Target, a DUF3244 domain-containing protein from Bacteroidales: MSILSAITIQKKEESNPITLEGDLQAGSIRKGGNDVTAEVQGNVIVVQFHKDVGNLLVLLNNSMCDTVFQMTVNTSEQTQVYIPLSGLPSGMYTITFSNNFGTLNGNFEI

Starting binder, a nanobody: QVQLQESGGGLVQAGGSLRLSCAASGTIDSNFYMGWYRQAPGKERELVAGIEYGGSAYYADSVKSRFTISRDNAKNTVYLQMNSLKPEDTAVYYCAAFRQTGNPEEYWGQGTQVTVSS

Backbone model:
Amino acid sequence: MSILSAITIQKKEESNPITLEGDLQAGSIRKGGNDVTAEVQGNVIVVQFHKDVGNLLVLLNNSMCDTVFQMTVNTSEQTQVYIPLSGLPSGMYTITFSNNFGTLNGNFEI
Amino acid sequence: QVQLQESGGGLVQAGGSLRLSCAASGTIDSNFYMGWYRQAPGKERELVAGIEYGGSAYYADSVKSRFTISRDNAKNTVYLQMNSLKPEDTAVYYCAAFRQTGNPEEYWGQGTQVTVSS
């Protein structure tokens, strides 16, 4: 078994990146590409904070704009959080990150 | 490792109140989100209310202003105060706990029946 086969198997099972749009910092590169990343892994969203962007409000909304999850995270203290998707019906959702400067948001499907 | 046990369900008349409790055994720390979910016959399980370790709470629109979630972190217990109950609130109510940092973990209780008669 080649090493390439093992790597491929792991990547295939792991994740679905969520494309995030917007900004959380003044004067940064637009389209928050490296500040925050999010990906669906099984029954969770794995969120990585690559820079300190302050206190963030994190929301998940369903397609009817109902809030189905909310948390506040201090990105100076946490570099990663998990958002539960268990108990949520299949469909389209929006994740939003916001601070005093602005917002990042993206859509994903369960 | 973590077991969740709901209590406080039952039969109640429309307009009445119930208080659900969810006691956790095992290691629940400050990295856990906890919540109440419900499933009515023929419907999908839906979120009712959730609460962070620090006490920030959120609610489904259908229960806002009528239900209140709270937690007692010293007792590893979460509560759902349900007021002004309607027949549409009839469901099995599940407690859940989710680890938000570190290794992901997910735990569910066995459920408690709430029946609201007209």
């Amino acid at each position: 078994m080649s090493i390439l086969s093992a790597i491929t198997i792991q990547k295939k099972e792991e994740s679905n990146p969520i494309t995030l749009e917007g900004d959380l910092q003044a004067g940064s590169i637009r389209k928050g590409g490296n500040d925050v990343t999010a990906e669906v892994q099984g029954n969770v969203i794995v969120v990585q904070f690559h820079k300190d962007v302050g206190n963030l409000l994190v929301l998940l909304n369903n397609s009817m704009c109902d809030t189905v999850f909310q948390m506040t995270v201090n990105t100076s203290e946490q570099t990663q959080v998990y958002i539960p998707l268990s108990g949520l019906p299949s469909g389209m959702y929006t994740i939003t990150f916001s601070n005093n400067f602005g917002t990042l948001n993206g859509n994903f499907e369960i | 490792q973590v077991q969740l046990q709901e209590s406080g369900g039952g039969l109640v008349q429309a307009g009445g109140s119930l208080r659900l409790s969810c006691a956790a055994s095992g290691t629940i720390d400050s990295n856990f989100y906890m919540g109440w979910y419900r499933q009515a016959p023929g419907k999908e399980r839906e979120l009712v209310a959730g609460i962070e370790y620090g006490g920030s709470a959120y609610y489904a629109d259908s229960v806002k202003s009528r239900f209140t979630i709270s937690r007692d972190n010293a007792k590893n217990t979460v509560y759902l105060q349900m007021n002004s109950l309607k027949p549409e609130d009839t469901a099995v109510y599940y407690c859940a706990a989710f680890r938000q940092t570190g290794n992901p973990e997910e735990y569910w209780g066995q459920g408690t029946q709430v029946t609201v008669s007209s």

The target site comprises strand residues Val44, Val68 to Thr72 and Gln80 to Pro84, with loop residues Asp66, Thr67, Gln78 and Ser86 to Leu88. Numbering is sequential along each chain, without an antibody scheme.

Nothing here is measured; all structures and binding outcomes are computed. Each round mutates the baseline, the best binder so far.

## Round 1

Problem: In CDR3, Glu106 hydrogen-bonds to target Ser86. Is predicted binding with Glu106Asp better, worse or tied?

Solution: Worse. The variant has no reliable pose, but aspartate may be too short to make that bond.

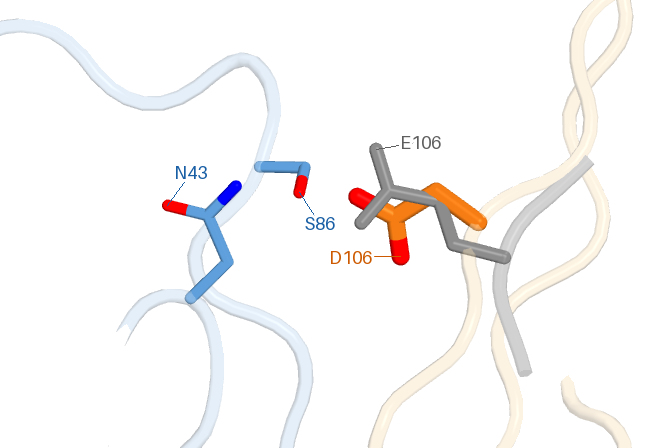
Glu106Asp overlaid near target Asn43 and Ser86, with the old side chain gray, the new one orange and target residues blue. The close-ups each come from a single predicted structure, whose polar contacts are dashed; the discussion ignores those that don't recur across predictions.

## Round 2

Problem: Binder Tyr33 packs against target Phe69 and Pro84, binder Tyr58 against target Val68, Phe69 and Gln70, and binder Phe98 against target Pro84 and Ser86. True or false: Tyr33Arg, Tyr58Phe and Phe98His together should favor binding?

Solution: False; they are predicted to disfavor it greatly, and no dependable pose emerges. Arginine and histidine may suit this hydrophobic patch poorly, though the mutations' effects cannot be separated.

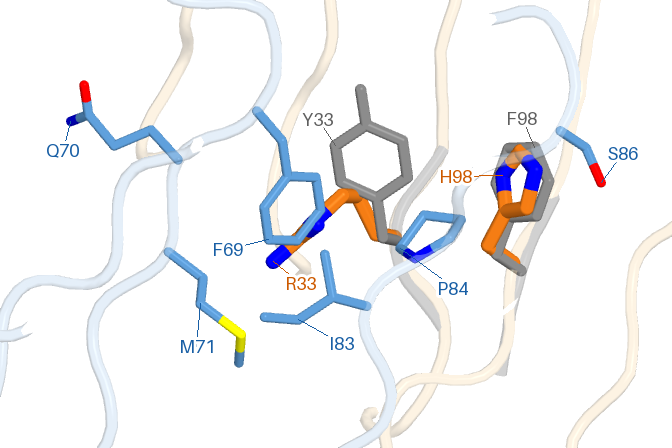
Tyr33Arg and Phe98His overlaid near target Phe69, Pro84 and Ser86.

## Round 3

Problem: What is the binding outcome of Glu106Arg, which reverses the charge of the residue bonded to target Ser86?

Solution: A large predicted reduction, with the pose uncertain. Together with the aspartate result, this suggests that both length and charge matter here.

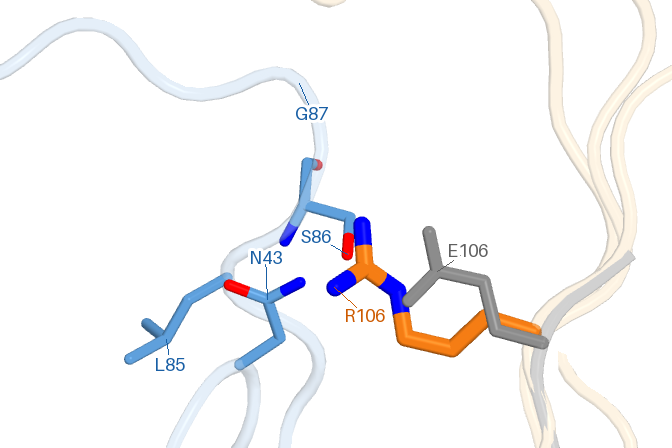
Glu106Arg overlaid near target Asn43 and Ser86.

## Round 4

Problem: In CDR2, Glu52 rests against target Met71 and hydrogen-bonds to the backbone of target Thr72. Is Glu52Thr worse at binding?

Solution: No, it is predicted to be about equivalent, and the baseline stays. Threonine just grazes target Gln70, while binder Tyr58 loses its packing with target Phe69 and Gln70. These losses do not explain the tie.

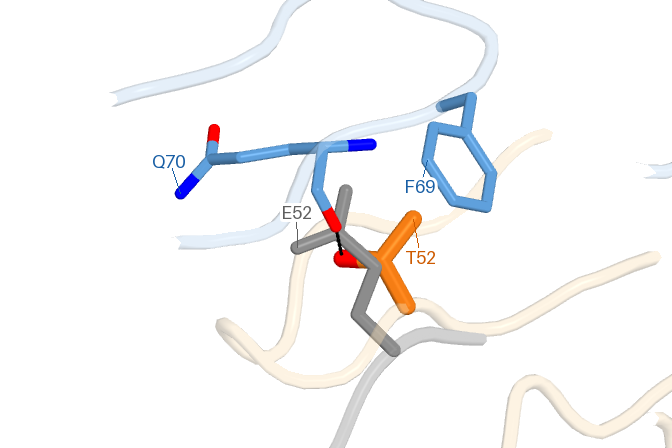
Glu52Thr overlaid near target Phe69 and Gln70.

## Round 5

Problem: In CDR3, Pro104 lies against target Tyr82. Would Pro104Phe make a stronger or weaker binder?

Solution: Stronger, by prediction, and it becomes the baseline. Phenylalanine keeps the contact and also reaches target Val44, probably burying more hydrophobic surface.

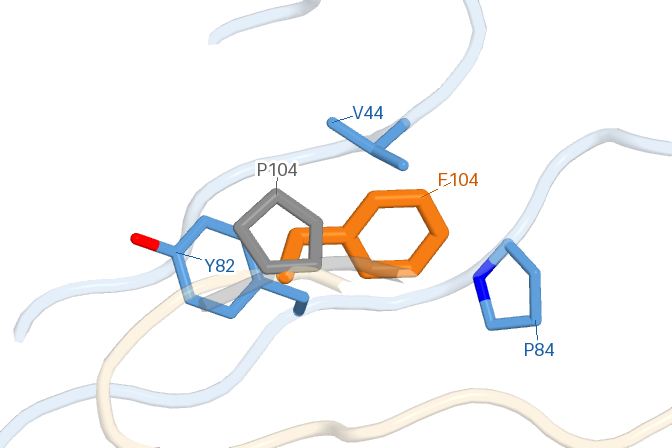
Pro104Phe with target Val44, Tyr82 and Pro84.

## Round 6

Problem: Binder Phe32 and Ser56 make no lasting contact, while CDR3's Gln100 touches target Met71 and hydrogen-bonds to the backbone of target Tyr82. How would you characterise binding with Phe32Tyr, Ser56Asp and Gln100Met?

Solution: Predicted binding improves, and all three carry forward. Methionine keeps the backbone-to-backbone bond and packs against target Phe69, Met71, Tyr82, Ile83 and Pro84. Binder Tyr32 has no steady partner, and binder Asp56 only brushes target Thr72. A flexible nonpolar chain plausibly suits this patch, but no variant isolates its contribution.

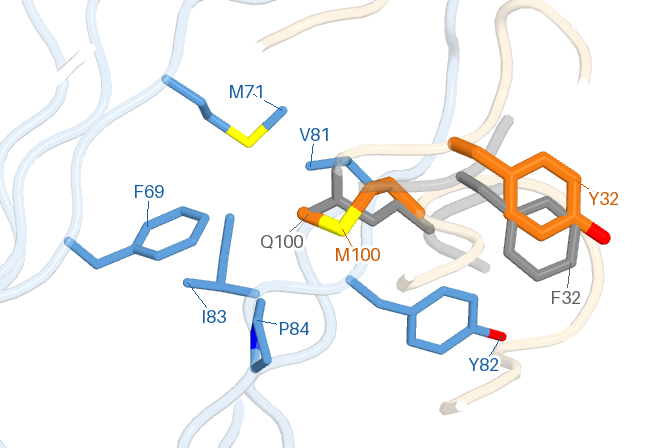
Gln100Met and Phe32Tyr, with target Phe69, Met71 and Val81 to Pro84.

## Round 7

Problem: In CDR3, Phe98 sits against target Pro84. Would you tag Phe98Leu as better, worse or a tie?

Solution: Worse, as modelled. Leucine still meets the proline, and binder Tyr58 gains target Val68, so the contacts offer no explanation. A flat aromatic face may cover the proline ring better.

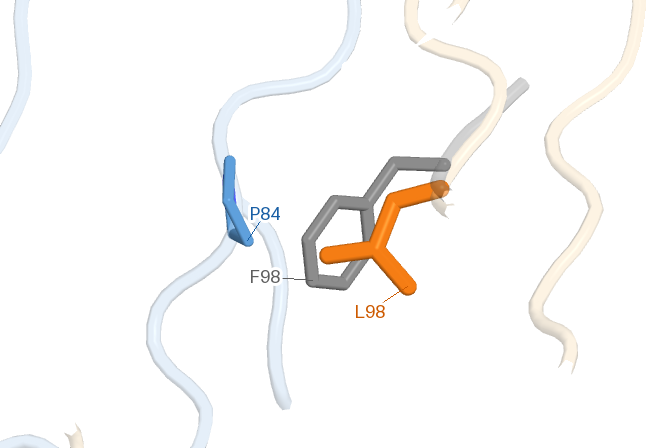
Phe98Leu with target Pro84.

## Round 8

Problem: Binder Asn31 grazes target Gln78, binder Phe98 meets target Pro84, and binder Met100 lies in the patch around target Phe69 and Met71. True or false: Asn31Gln, Phe98Leu and Met100Glu should favor binding?

Solution: False; predicted binding falls sharply, leaving no trustworthy pose. Phe98Leu is already unfavorable alone, and a charge in the hydrophobic patch probably adds to the cost.

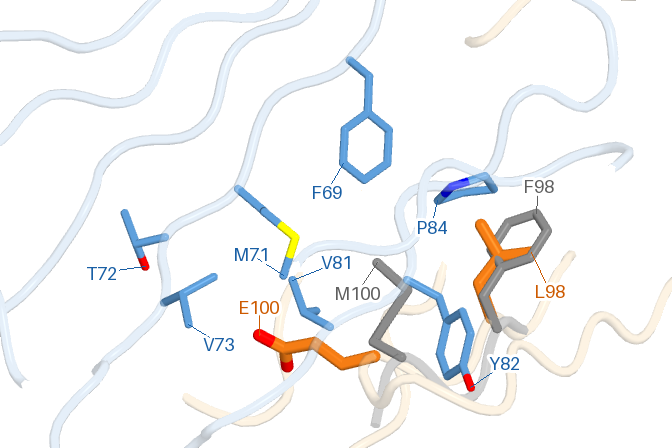
Met100Glu and Phe98Leu overlaid near target Phe69, Met71, Tyr82 and Pro84.

## Round 9

Problem: Binder Phe104 covers target Val44 and Tyr82. What does Phe104Trp do to binding?

Solution: No meaningful shift is predicted, so phenylalanine stays. Tryptophan keeps both contacts and adds target Pro84, but one ring apparently suffices.

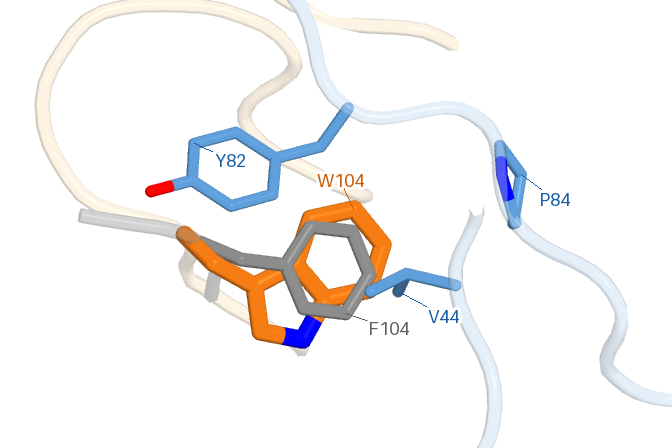
Phe104Trp with target Val44, Tyr82 and Pro84.

## Round 10

Problem: In CDR3, Thr101 leans on target Gln78. Does Thr101Lys bind worse than the baseline?

Solution: Yes, it is predicted to be worse. Lysine keeps that contact, but binder Glu52 loses its packing with target Met71. The long, charged chain may disturb the surrounding fit.

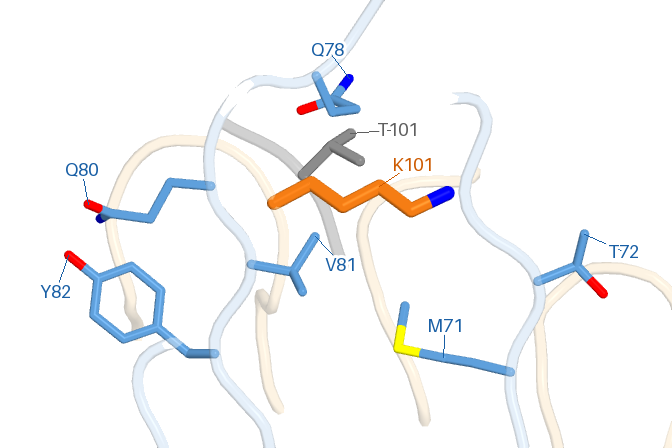
Thr101Lys with target Met71, Gln78 and Gln80 to Tyr82.

## Round 11

Problem: Binder Glu52 touches target Met71 and hydrogen-bonds to target Thr72. Binder Phe98 meets target Pro84, and the backbone of binder Gly102 hydrogen-bonds to target Tyr82. Would Glu52Tyr, Phe98Leu and Gly102Ser give a stronger or weaker binder?

Solution: Far weaker, by prediction. The pose shifts, and although packing on target Met71 and Pro84 survives, the hydrogen bonds from positions 52 and 102 vanish. Serine only skims target Gln80 and Tyr82. These losses likely compound the Phe98Leu penalty.

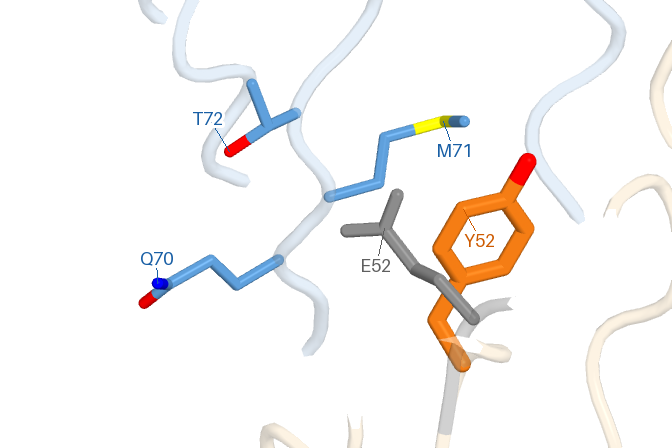
Glu52Tyr with target Gln70, Met71 and Thr72.

## Round 12

Problem: Binder Tyr33 contacts target Phe69 and Met71 and hydrogen-bonds to the backbone of target Gln70. Binder Arg99 has no steady partner, and binder Phe104 covers target Val44 and Tyr82. How would you describe binding with Tyr33Phe, Arg99Lys and Phe104Ser?

Solution: Predicted binding is impaired. The new phenylalanine meets target Phe69 and Pro84, lysine grazes target Tyr82, and serine loses target Val44. Binder Glu52 also loses contacts. Removing the ring at 104 is a plausible but unisolated cause.

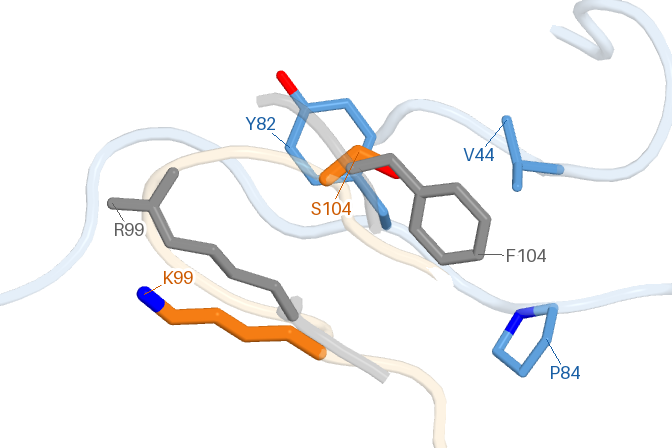
Phe104Ser and Arg99Lys with target Val44, Tyr82 and Pro84.

## Round 13

Problem: Binder Asn31 brushes target Gln78, binder Tyr58 packs against target Gln70 and Met71, and binder Gly102 bonds to target Tyr82. Is the Asn31Tyr, Tyr58Glu and Gly102Ile variant better, worse or tied?

Solution: Far worse, as computed, and it cannot be placed reliably. Trading aromatic packing for a charge, or crowding CDR3 where glycine sits, could be responsible.

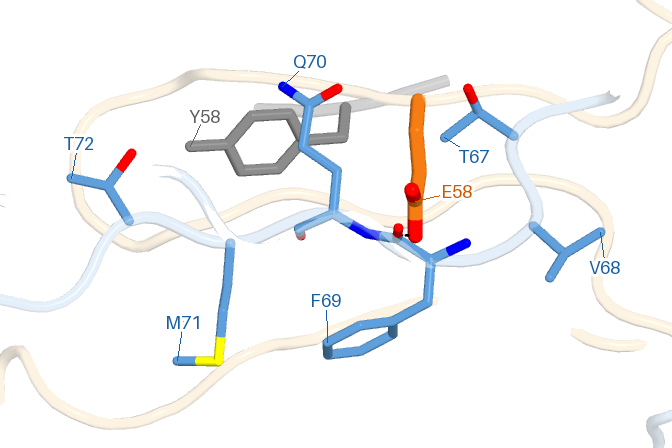
Tyr58Glu with target Thr67 to Thr72.

## Round 14

Problem: Binder Glu52 engages target Met71 and Thr72, binder Thr101 touches target Gln78, and binder Gly102 bonds to target Tyr82. True or false: Glu52Tyr, Thr101Ser and Gly102Thr should favor binding?

Solution: False; they are expected to disfavor it. Tyrosine keeps only target Met71, and both new CDR3 residues merely graze target Gln80 and Tyr82. Binder Asn31 gains a hydrogen bond to target Gln78, apparently too little to offset those lost.

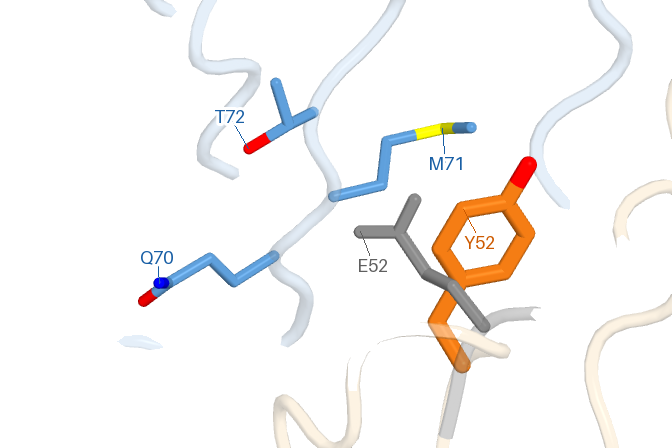
Glu52Tyr beside target Gln70 to Thr72.

## Round 15

Problem: In CDR1, Tyr33 packs against target Phe69 and Met71 and bonds to the backbone of target Gln70. What is the binding outcome of Tyr33Leu?

Solution: A predicted improvement, which joins the baseline. Leucine gives up the hydrogen bond and contacts target Phe69 and Pro84, while binder Tyr58 gains target Val68. A smaller hydrophobic side chain may let the surfaces fit more closely.

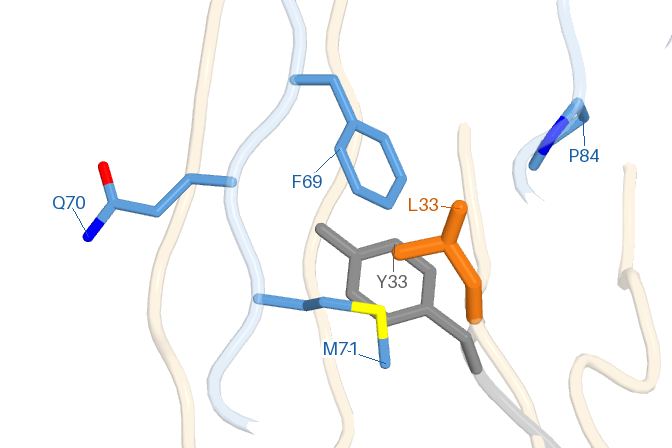
Tyr33Leu with target Phe69, Gln70, Met71 and Pro84.

## Round 16

Problem: Binder Phe104 now spans target Val44, Tyr82 and Pro84. Is Phe104Thr worse at binding?

Solution: Yes, it is predicted to be much worse, with no reliable pose. Threonine is probably too small and polar to cover this surface.

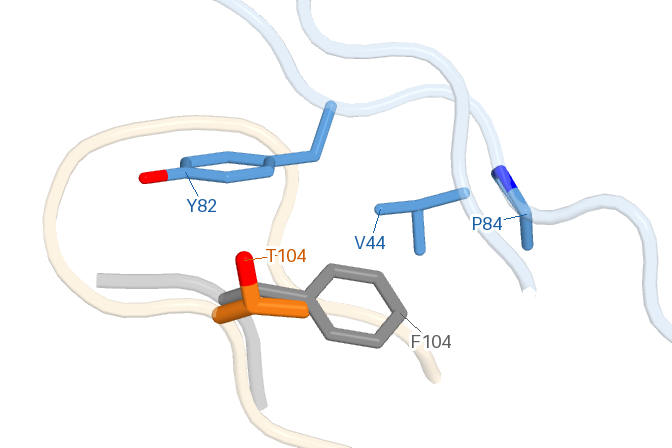
Phe104Thr overlaid near target Val44, Tyr82 and Pro84.

## Round 17

Problem: Binder Leu33 touches target Phe69 and Pro84. Would Leu33Val bind more strongly or more weakly?

Solution: Neither; predicted binding is comparable, and leucine stays. Valine keeps only target Phe69. In the binder framework, Tyr37 and Leu47 lose contacts with target Ser86 to Leu88, while binder Glu44, Arg45 and Glu52 gain target Pro89, Gly87 and Thr72 respectively, perhaps compensating.

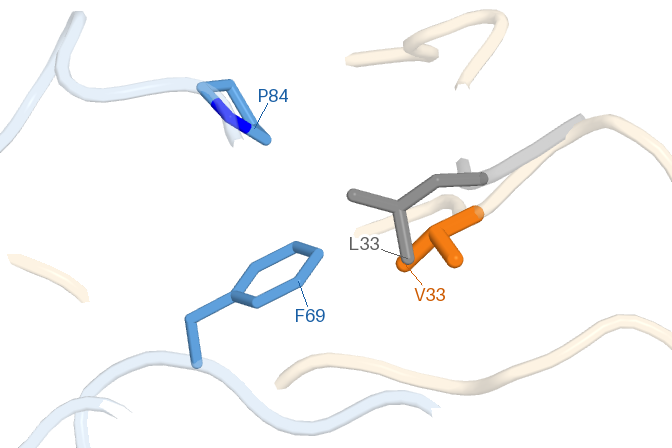
Leu33Val with target Phe69 and Pro84.

## What the target wants

The best design carries Phe32Tyr, Tyr33Leu, Ser56Asp, Gln100Met and Pro104Phe, and is predicted to bind far better than the start.

Final sequence: QVQLQESGGGLVQAGGSLRLSCAASGTIDSNYLMGWYRQAPGKERELVAGIEYGGDAYYADSVKSRFTISRDNAKNTVYLQMNSLKPEDTAVYYCAAFRMTGNFEEYWGQGTQVTVSS

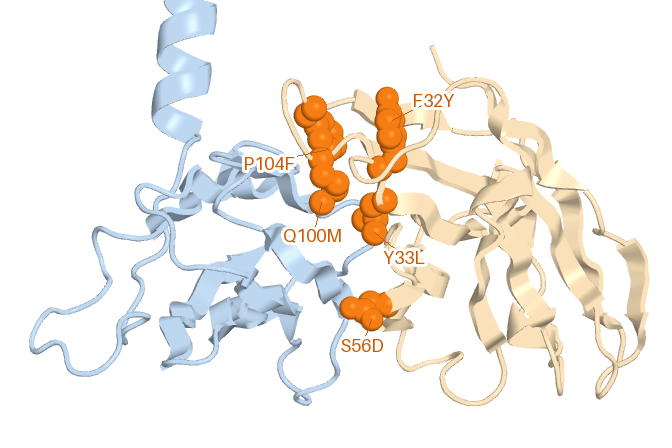
The final complex, with the target pale blue, the binder pale orange and side chains differing from the start as orange spheres.

The predictions favor hydrophobic coverage of target Val44, Phe69, Met71, Tyr82 and Pro84. On the binder, that means phenylalanine or tryptophan at 104, phenylalanine over leucine at 98, and leucine or valine at 33. Methionine appears to suit 100, though its evidence comes from combined mutations. Binder Tyr37, Leu47 and Tyr58 extend the interface over target Val68 to Gln70 and Ser86 to Leu88.

They also favor keeping binder Thr101 over lysine and Glu106 over aspartate or arginine, although Glu106 is not among the final contacts. Position 52 tolerates threonine in the starting design. Small polar residues at 104 are best avoided. Judging only from combined mutations, so are charges at 33, 58 or 100, tyrosine at 52, and replacements for binder Gly102.